Designing a minibinder against the ribosomal processing cysteine protease Prp from Bacillota

Target sequence: MIKVQIKRNNKYITQIKIKGHAQFGEYGKDLVCAGVSAVATGICNTLAKKGFLEEKKCAIILKNGNIMIDVYENDEVMQVILETLVISLESFTEDYHQYIKITYEEE

Starting binder sequence: GLSRESLEEFRRRVLPSPGGRAFVARVLGTDDDDDDDGDDDEERFRRAFDEFLEFVIENLESDTPLGRLARLVALLMIIPFLLFYA

Here is the predicted structure of the unmutated complex.
């Protein structure tokens, strides 16, 4: 099962964690991991291209089975990008809820 | 659209493309940044890629959630590949 944890402070996203291990060849679990990986990689590349990593406004871990985005300094464009990731992940839960779980935490 | 022929053409285009292989490997979860066993990594990638493509082919007309997801993941691979790596 893929586990997503989303932390917010006063409605702003401060952290997104995506944990799940996929071995391709297992039904359901692997395909949801593949879809999540494709979306998350695109979002992380967008954050990097916008300069948020170089400016040290956020940090990214993008490893097999472990994706983490930490926000150190908020930015309105960054939040739109992060909300796009959250909305995409929520869309996966509509049809694939047995494979992905999202939890929300208020700081 | 997705078909056996288009999926086989996608395979033929990805395999000789280093950027395309890296992208597909990340989507399928077969990349490993910390291990230094390149020959085994390439064989794992090819096996995983072939298994995925066969599963999509078997489910081209499936109405199950799993079949629809397989086709979606294939599109999430093919479209960016054609735009950025082909």
């Amino acid at each position: 099962m893929i586990k997503v944890q989303i932390k917010r402070n006063n409605k702003y996203i401060t952290q997104i964690k995506i944990k799940g291990h996929a071995q391709f060849g297992e039904y359901g679990k692997d395909l949801v991991c593949a879809g999540v990986s494709a979306v998350a990689t695109g979002i992380c590349n967008t954050l990097a291209k916008k300069g948020f990593l170089e400016e040290k406004k956020c940090a990214i871990i993008l490893k097999n089975g472990n994706i983490m985005i930490d926000v150190y300094e908020n930015d309105e464009v960054m939040q739109v990008i992060l909300e796009t990731l959250v909305i995409s992940l929520e869309s996966f839960t509509e049809d694939y809820h047995q494979y992905i779980k999202i939890t929300y935490e208020e700081e | 659209g997705l078909s056996r022929e288009s999926l086989e053409e996608f395979r033929r285009r990805v395999l000789p493309s280093p950027g395309g292989r890296a992208f597909v490997a990340r989507v399928l979860g077969t990349d490993d940044d910390d291990d230094d066993d390149g020959d085994d990594d390439e064989e794992r990638f090819r096996r995983a890629f072939d298994e995925f493509l066969e599963f999509v082919i078997e489910n081209l007309e499936s109405d199950t959630p799993l079949g629809r997801l397989a086709r979606l993941v294939a599109l999430l691979m093919i479209i960016p590949f054609l735009l950025f790596y082909a």

Every structure and every shift in binding described here was predicted by computation, and none was measured.

1. With Pro65Glu/Leu69His in the binder, the complex was predicted to form far less readily, and the parent sequence stayed. The mutant had no reliable docked position. Pro65 had made a backbone hydrogen bond to target Tyr96, while Leu69 lay against target Leu31, Val32 and Tyr96. Polar histidine probably suited that oily patch poorly, though Glu65 may also have mattered.

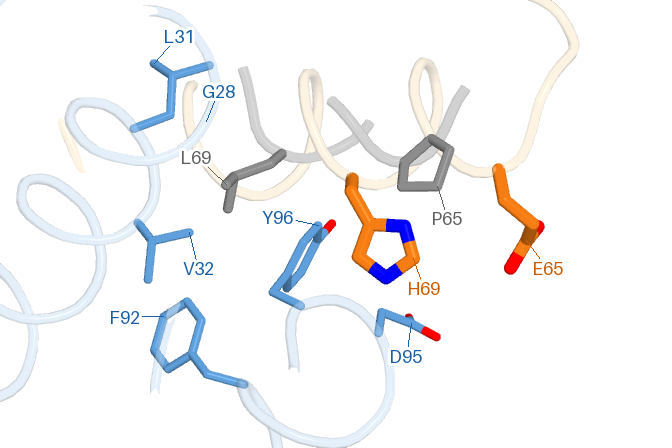
Leu69His/Pro65Glu overlaid on the parent pose near target Leu31, Val32 and Tyr96, with old side chains gray, new ones orange and target residues blue. The close-ups each come from a single predicted structure, whose polar contacts are dashed; the discussion ignores those that don't recur across predictions.

2. The Arg26Trp/Asp31Leu mutant was expected to bind far more weakly than the parent sequence and was dropped. Arg26, in helix 2, had rested on target Thr41 and Leu62 and hydrogen-bonded to Ser37 through its backbone; loop residue Asp31 only grazed target Asn64. No convincing complex emerged, perhaps because rigid tryptophan could not follow arginine's flexible path.

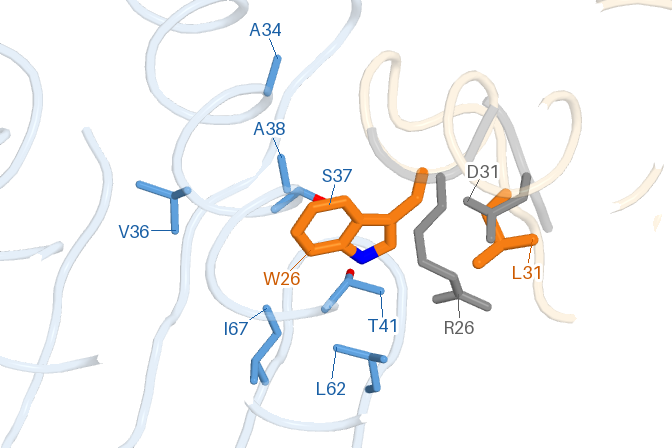
Arg26Trp/Asp31Leu overlaid on the parent pose near target Ser37, Thr41 and Leu62.

3. The Val27Leu/Val56Ala substitutions sharply reduced predicted affinity and were not kept. The mutant's placement was uncertain. Val27 had sat against target Ala34 and Ala38, where a longer side chain may not fit. Val56 had no lasting target contact, but shrinking it could have loosened the binder's own fold.

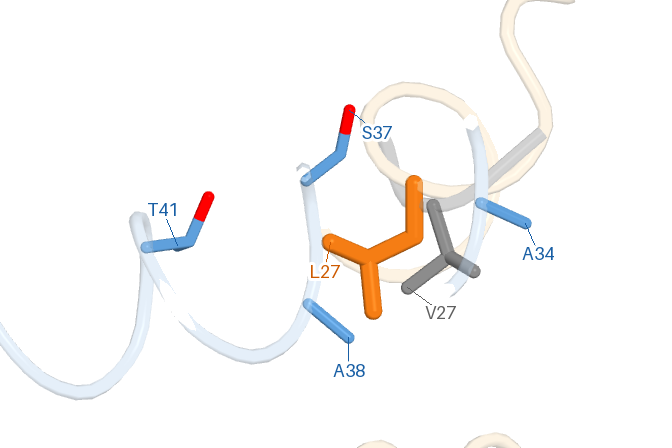
Val27Leu beside target Ala34 and Ala38.

4. Glu51Tyr/Pro80Gln appeared to leave predicted affinity much higher, and this mutant became the parent sequence. In helix 3, Glu51 had only brushed target Phe24, whereas Tyr51 packed against target Tyr27, which binder Leu66 no longer touched. In helix 4, Pro80 had made no consistent contact; Gln80 lay on target Gly42 and hydrogen-bonded to the backbone of Ala38 and Gly42. Such small residues leave their backbone accessible to an amide side chain, and removing proline may also have steadied the binder's helix. Either change could account for the gain.

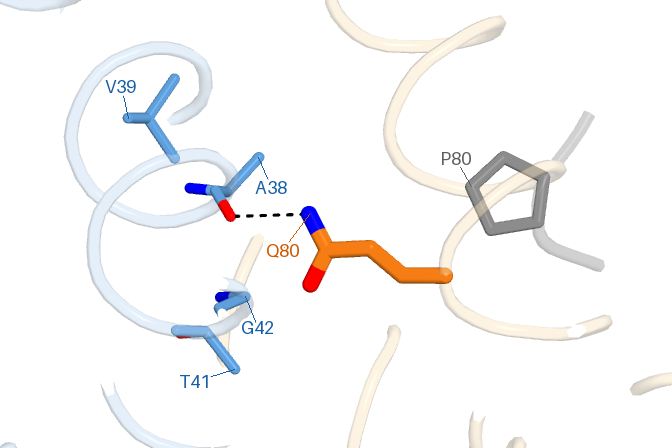
Pro80Gln beside target Ala38 and Gly42.

5. When the binder took Leu66Asp/Val73Ile, the complex was predicted to form more readily, and both changes were carried forward. Leu66 had touched target Gly28 and Leu31. Asp66 kept the Leu31 contact and hydrogen-bonded to target Tyr96 through both backbone and side chain, while neighbouring Pro65 settled against target Asp95. Val73 had reached only target Ala34, but Ile73, one carbon larger, also covered Leu31 and Gly35. The pair plausibly combined a polar anchor with fuller hydrophobic packing.

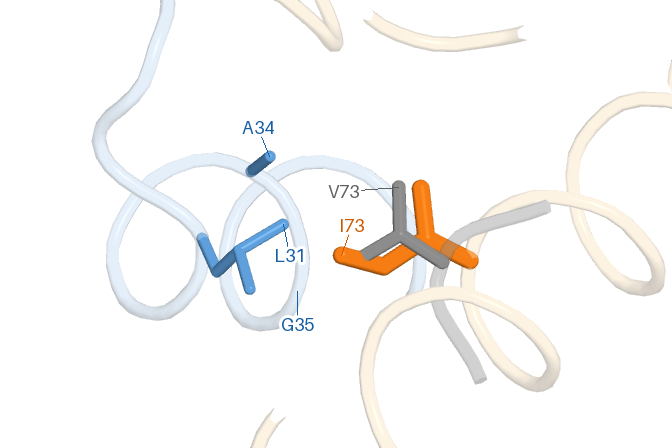
Val73Ile beside target Leu31, Ala34 and Gly35.

6. One would have expected the Leu82Glu/Leu83Glu mutant to bind more tightly in the modelled complex, and it became the parent sequence. Leu83 had scarcely reached target Lys49, whereas Glu83 formed a salt bridge with it, a likely source of the gain. Position 82 stayed clear of the target with either residue. Elsewhere, binder Leu28 gained packing and a backbone-to-backbone hydrogen bond with target Phe24, and binder Thr30 met target Gln23.

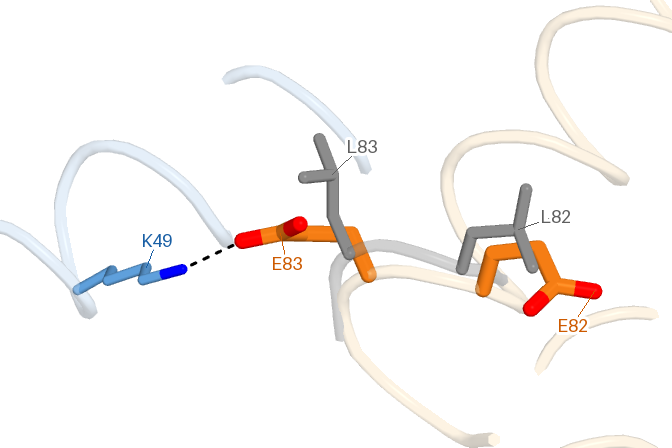
Leu83Glu/Leu82Glu with target Lys49.

7. The Phe23Trp/Arg26Ala substitutions greatly lowered computed affinity and were discarded. Trp23 replaced phenylalanine's packing on target Thr41 with a hydrogen bond, and binder Gln80 gained one to target Asn45. However, Arg26 had hydrogen-bonded to target Ser37 and the Leu62 backbone while packing on Leu62, and Ala26 merely skimmed Ser37. Binder Leu28, Thr30 and Tyr51 also lost packing on the target loop from Gln23 to Gly25. The new bonds apparently could not make up for these losses.

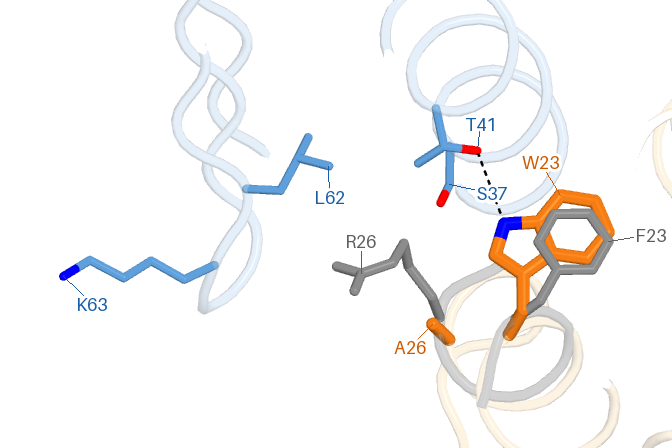
Arg26Ala/Phe23Trp near target Ser37, Thr41 and Leu62.

8. Arg68Ala/Tyr85Glu seemed to leave predicted affinity far lower, so the parent sequence stood. Arg68 had made only glancing contact with target Asp95, while Tyr85 hydrogen-bonded to target Asn45. Neither replacement engaged the target, and the shorter glutamate may have lacked tyrosine's reach. Binder Phe84 also left Asn45, and Arg26 let go of target Leu62.

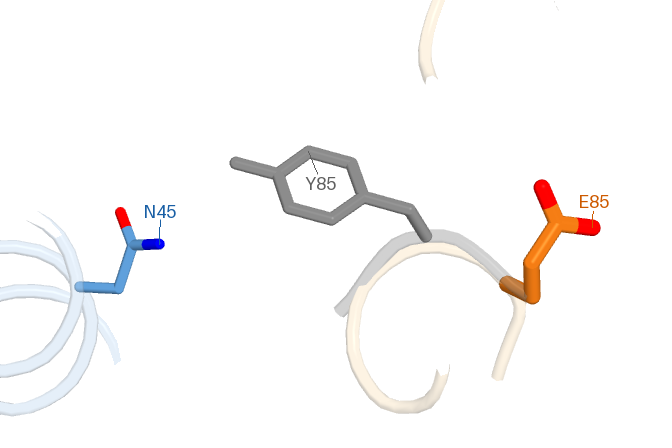
Tyr85Glu near target Asn45.

9. With Arg26Gly/Arg68Lys, the complex was predicted to form less readily, and the mutant was set aside. Gly26 kept the backbone hydrogen bond to target Ser37 but had no side chain to hold Leu62. Lys68 lost the faint contact with target Asp95, and binder Tyr51 slipped off target Gly25. The setback was milder than with the Ala26 mutant, but the accompanying changes differed, so glycine and alanine could not be ranked.

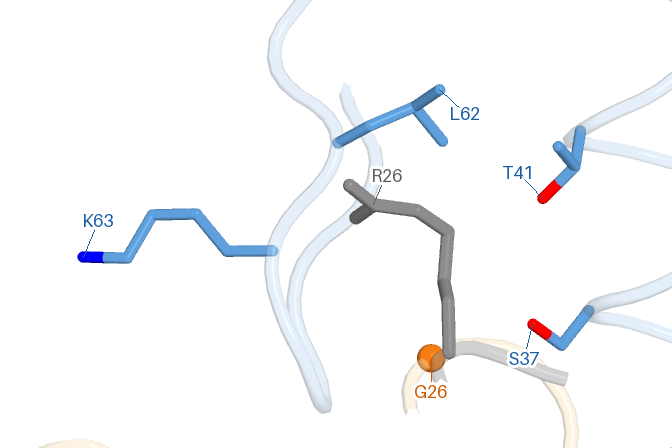
Arg26Gly near target Ser37, Thr41 and Leu62.

10. The Arg26Met/Asp66Ile mutant was expected to bind much more weakly than the parent sequence, which was retained. Met26 packed on target Thr41 and Leu62, and Ile66 on target Leu31, but the hydrogen bonds from both positions vanished. Binder Phe52 gained contact with Leu31, while Thr30, Tyr51 and Pro65 each lost a contact. Hydrophobic packing alone seemed a poor substitute for side chains that both packed and hydrogen-bonded.

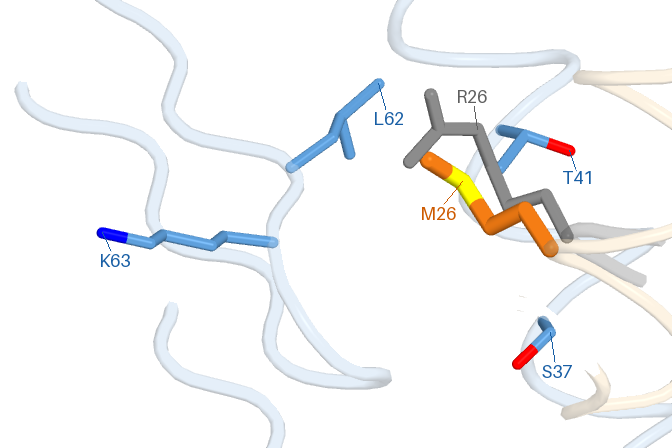
Arg26Met near target Ser37, Thr41 and Leu62.

11. The Phe52Tyr/Leu76Gln substitutions cut predicted affinity severely and were rejected. The mutant could not be placed on the target with confidence. Phe52 had packed on target Phe24, and Leu76 on target Ala38 and Val39. Both changes put polar groups into nonpolar contacts, where they may have shed water without finding hydrogen-bond partners.

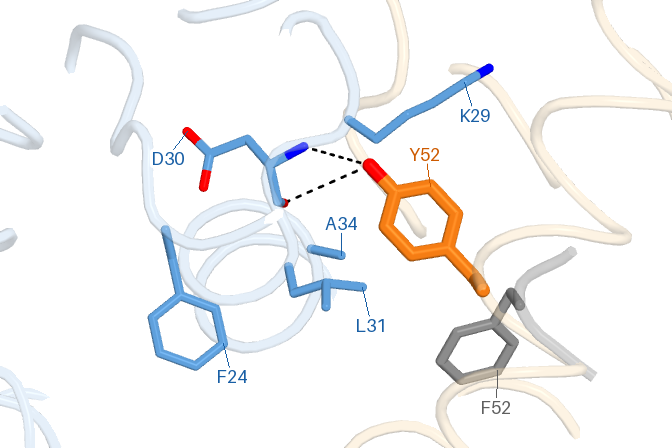
Phe52Tyr near target Phe24, Leu31 and Ala34.

12. Gly29Thr/Leu76Phe appeared to leave computed affinity much lower and was not adopted. Phe76 still touched target Ala38 but traded Val39 for Gly42, suggesting that the ring could not sit where leucine had. Gly29 had lightly touched target Ala22, Gln23 and Asn64; Thr29 brushed only Asn64. Binder Asp31 gained packing on Asn64, but Leu28 and Thr30 lost their hold on target Phe24 and Gln23, perhaps because the binder's loop needed glycine's flexibility.

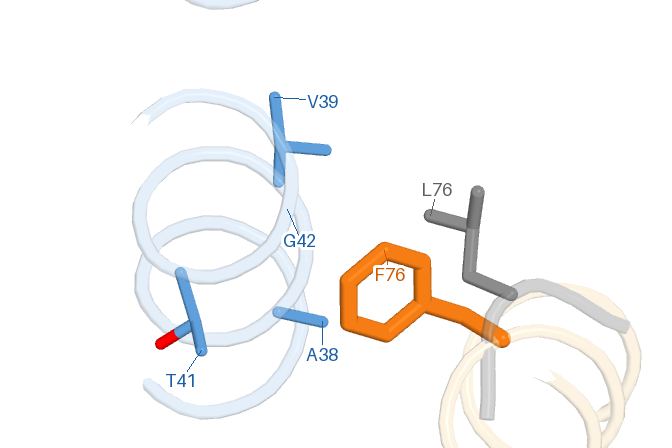
Leu76Phe beside target Ala38, Val39 and Gly42.

13. Once the binder carried Tyr51Lys/Ile73Tyr, the complex was predicted to form far less readily, and the parent sequence remained. No dependable binding arrangement was found. Lysine removed the ring that by then lay on target Phe24 and Gly25. Tyrosine at 73 was probably too bulky for the space isoleucine had filled against target Leu31, Ala34 and Gly35.

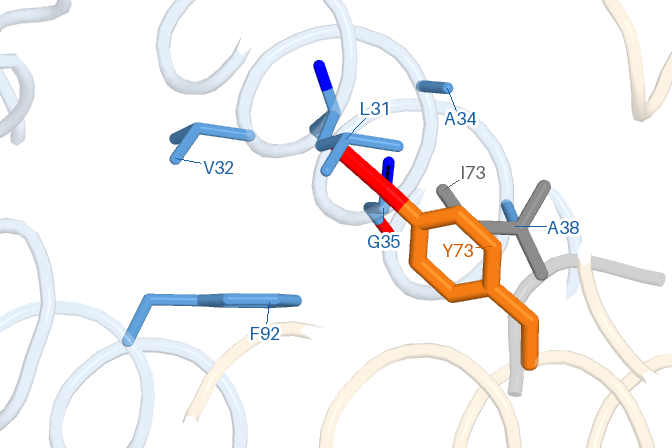
Ile73Tyr beside target Leu31, Ala34 and Gly35.

14. The Val27Gln/Ala48Asp mutant was expected to bind far more weakly and was abandoned. Gln27 exchanged valine's packing on target Ala34 and Ala38 for hydrogen bonds to Ser37, Thr41 and the Ala38 backbone, but adjacent Arg26 lost its hold on target Ser37 and Leu62. Asp48 gave up alanine's slight contact with target Phe24, while binder Tyr51 gained one with target Tyr27. As with leucine, a longer residue at 27 may have disturbed a close fit.

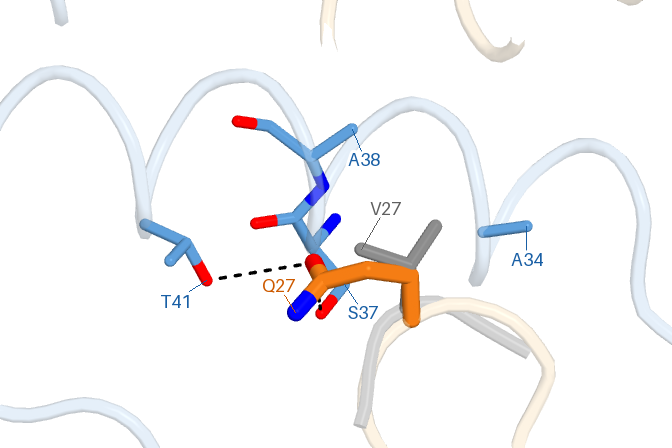
Val27Gln beside target Ala34, Ser37, Ala38 and Thr41.

15. The Leu28Glu/Glu83Asp substitutions strongly reduced predicted affinity, and neither was kept. The modelled complex was too uncertain to show contacts. Leu28 had packed on target Phe24 and bonded to its backbone, and a carboxylate would be a poor partner for that ring. Asp83 kept the negative charge but may have been too short to bridge to target Lys49.

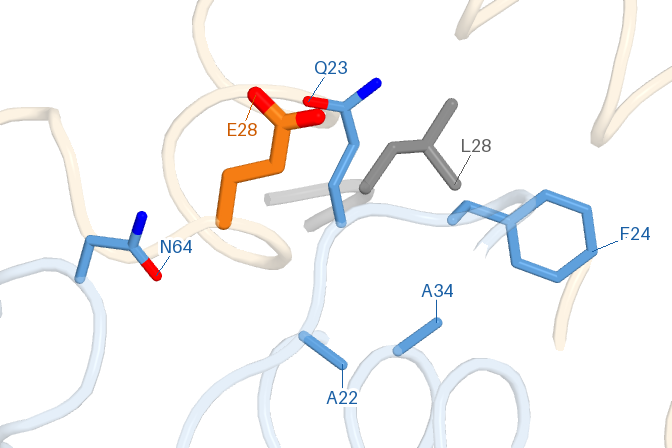
Leu28Glu overlaid on the parent pose near target Gln23 and Phe24.

16. Arg44Tyr/Tyr51Leu seemed to leave predicted affinity far lower, so the parent sequence was unchanged. This mutant also lacked a trustworthy docking. Arg44 had only grazed target Gln23, whereas Tyr51 had covered target Phe24 and Gly25. Leucine, like lysine earlier, offered no flat aromatic face, which may be what this loop needed.

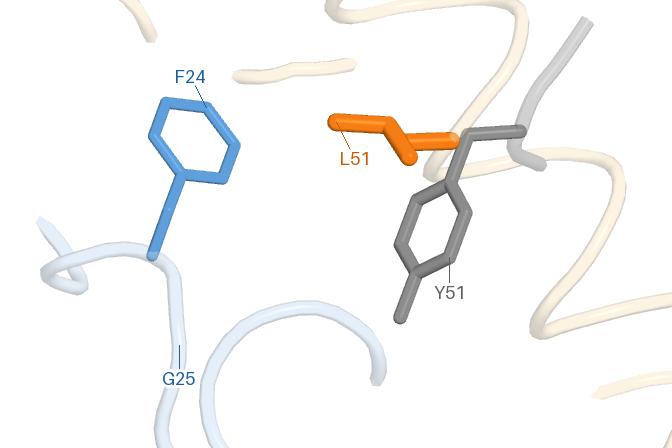
Tyr51Leu near target Phe24 and Gly25.

17. With Phe52Leu/Glu83Leu, the complex was predicted to form much less readily, and the mutant was passed over. Its position on the target was unresolved. The changes removed a ring from against target Phe24 and the charge that had paired with target Lys49. Leu83 had been tolerated in earlier parent sequences, which cast some suspicion on Leu52 without isolating it.

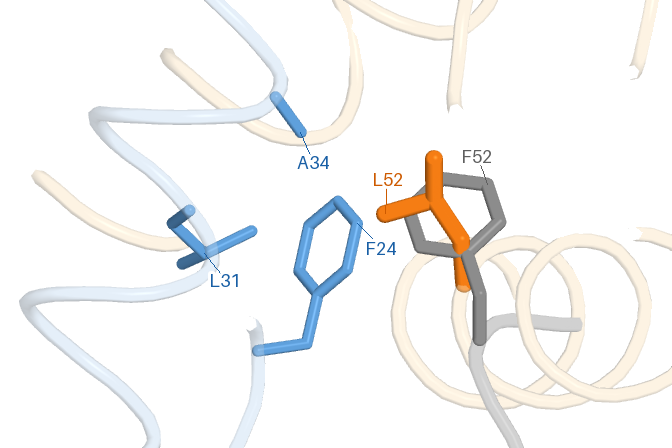
Phe52Leu near target Phe24, Leu31 and Ala34.

18. The Asp32Glu/Phe52Tyr mutant was expected to bind far more weakly than the parent sequence and was not taken forward. Glu32 lost aspartate's marginal contact with target Asn64. Tyr52 moved from target Phe24 to Leu31 and Ala34, and the binder shifted. Its Val27 gained backbone hydrogen bonds to target Ser37 and Ala38, and Gln80 bonded to Thr41. However, binder Phe23 left Thr41, Val27 left Ala34, and Arg26 lost its bond to the Leu62 backbone. Both Tyr52 mutants fared badly, hinting that the added hydroxyl did not fit.

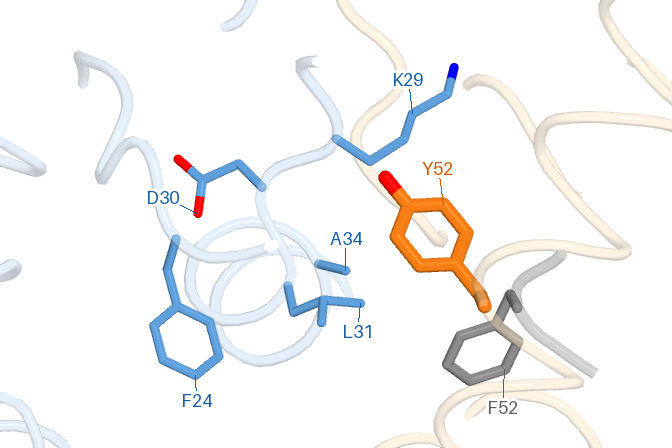
Phe52Tyr with target Phe24, Leu31 and Ala34.

The best design overall was mutant 6, which carried Glu51Tyr/Leu66Asp/Val73Ile/Pro80Gln/Leu82Glu/Leu83Glu. It had a confidently modelled interface and was predicted to bind far better than the starting binder.

Final binder sequence: GLSRESLEEFRRRVLPSPGGRAFVARVLGTDDDDDDDGDDDEERFRRAFDYFLEFVIENLESDTPDGRLARLIALLMIIQFEEFYA

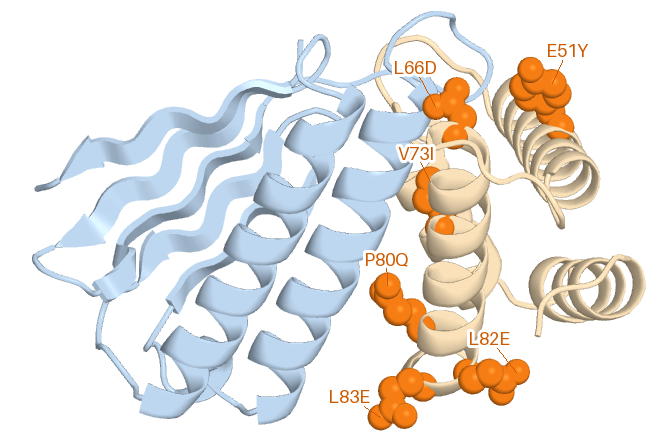
The final complex, with the target pale blue, the binder pale orange and side chains that differ from the start as orange spheres.

Because changes always came in pairs, preferences at single positions remained inferences. The predictions favored a closely fitted aliphatic core, with binder Val27, Leu69, Ile73 and Leu76 along the target helix from Leu31 to Val39. At the target loop around Phe24, they favored hydrophobic Leu28 and the rings of Tyr51 and Phe52, with flexible Gly29 nearby.

Around this core, they favored polar side chains with definite target partners: Arg26 for the Leu62 backbone, Asp66 for Tyr96, Gln80 for the backbone of Ala38 and Gly42, Glu83 for Lys49, and Tyr85 for Asn45. They argued against extra bulk at 27, 76 or, beyond isoleucine, 73; against polar groups in the hydrophobic contacts; and against giving up Arg26 or the rings at 51 and 52.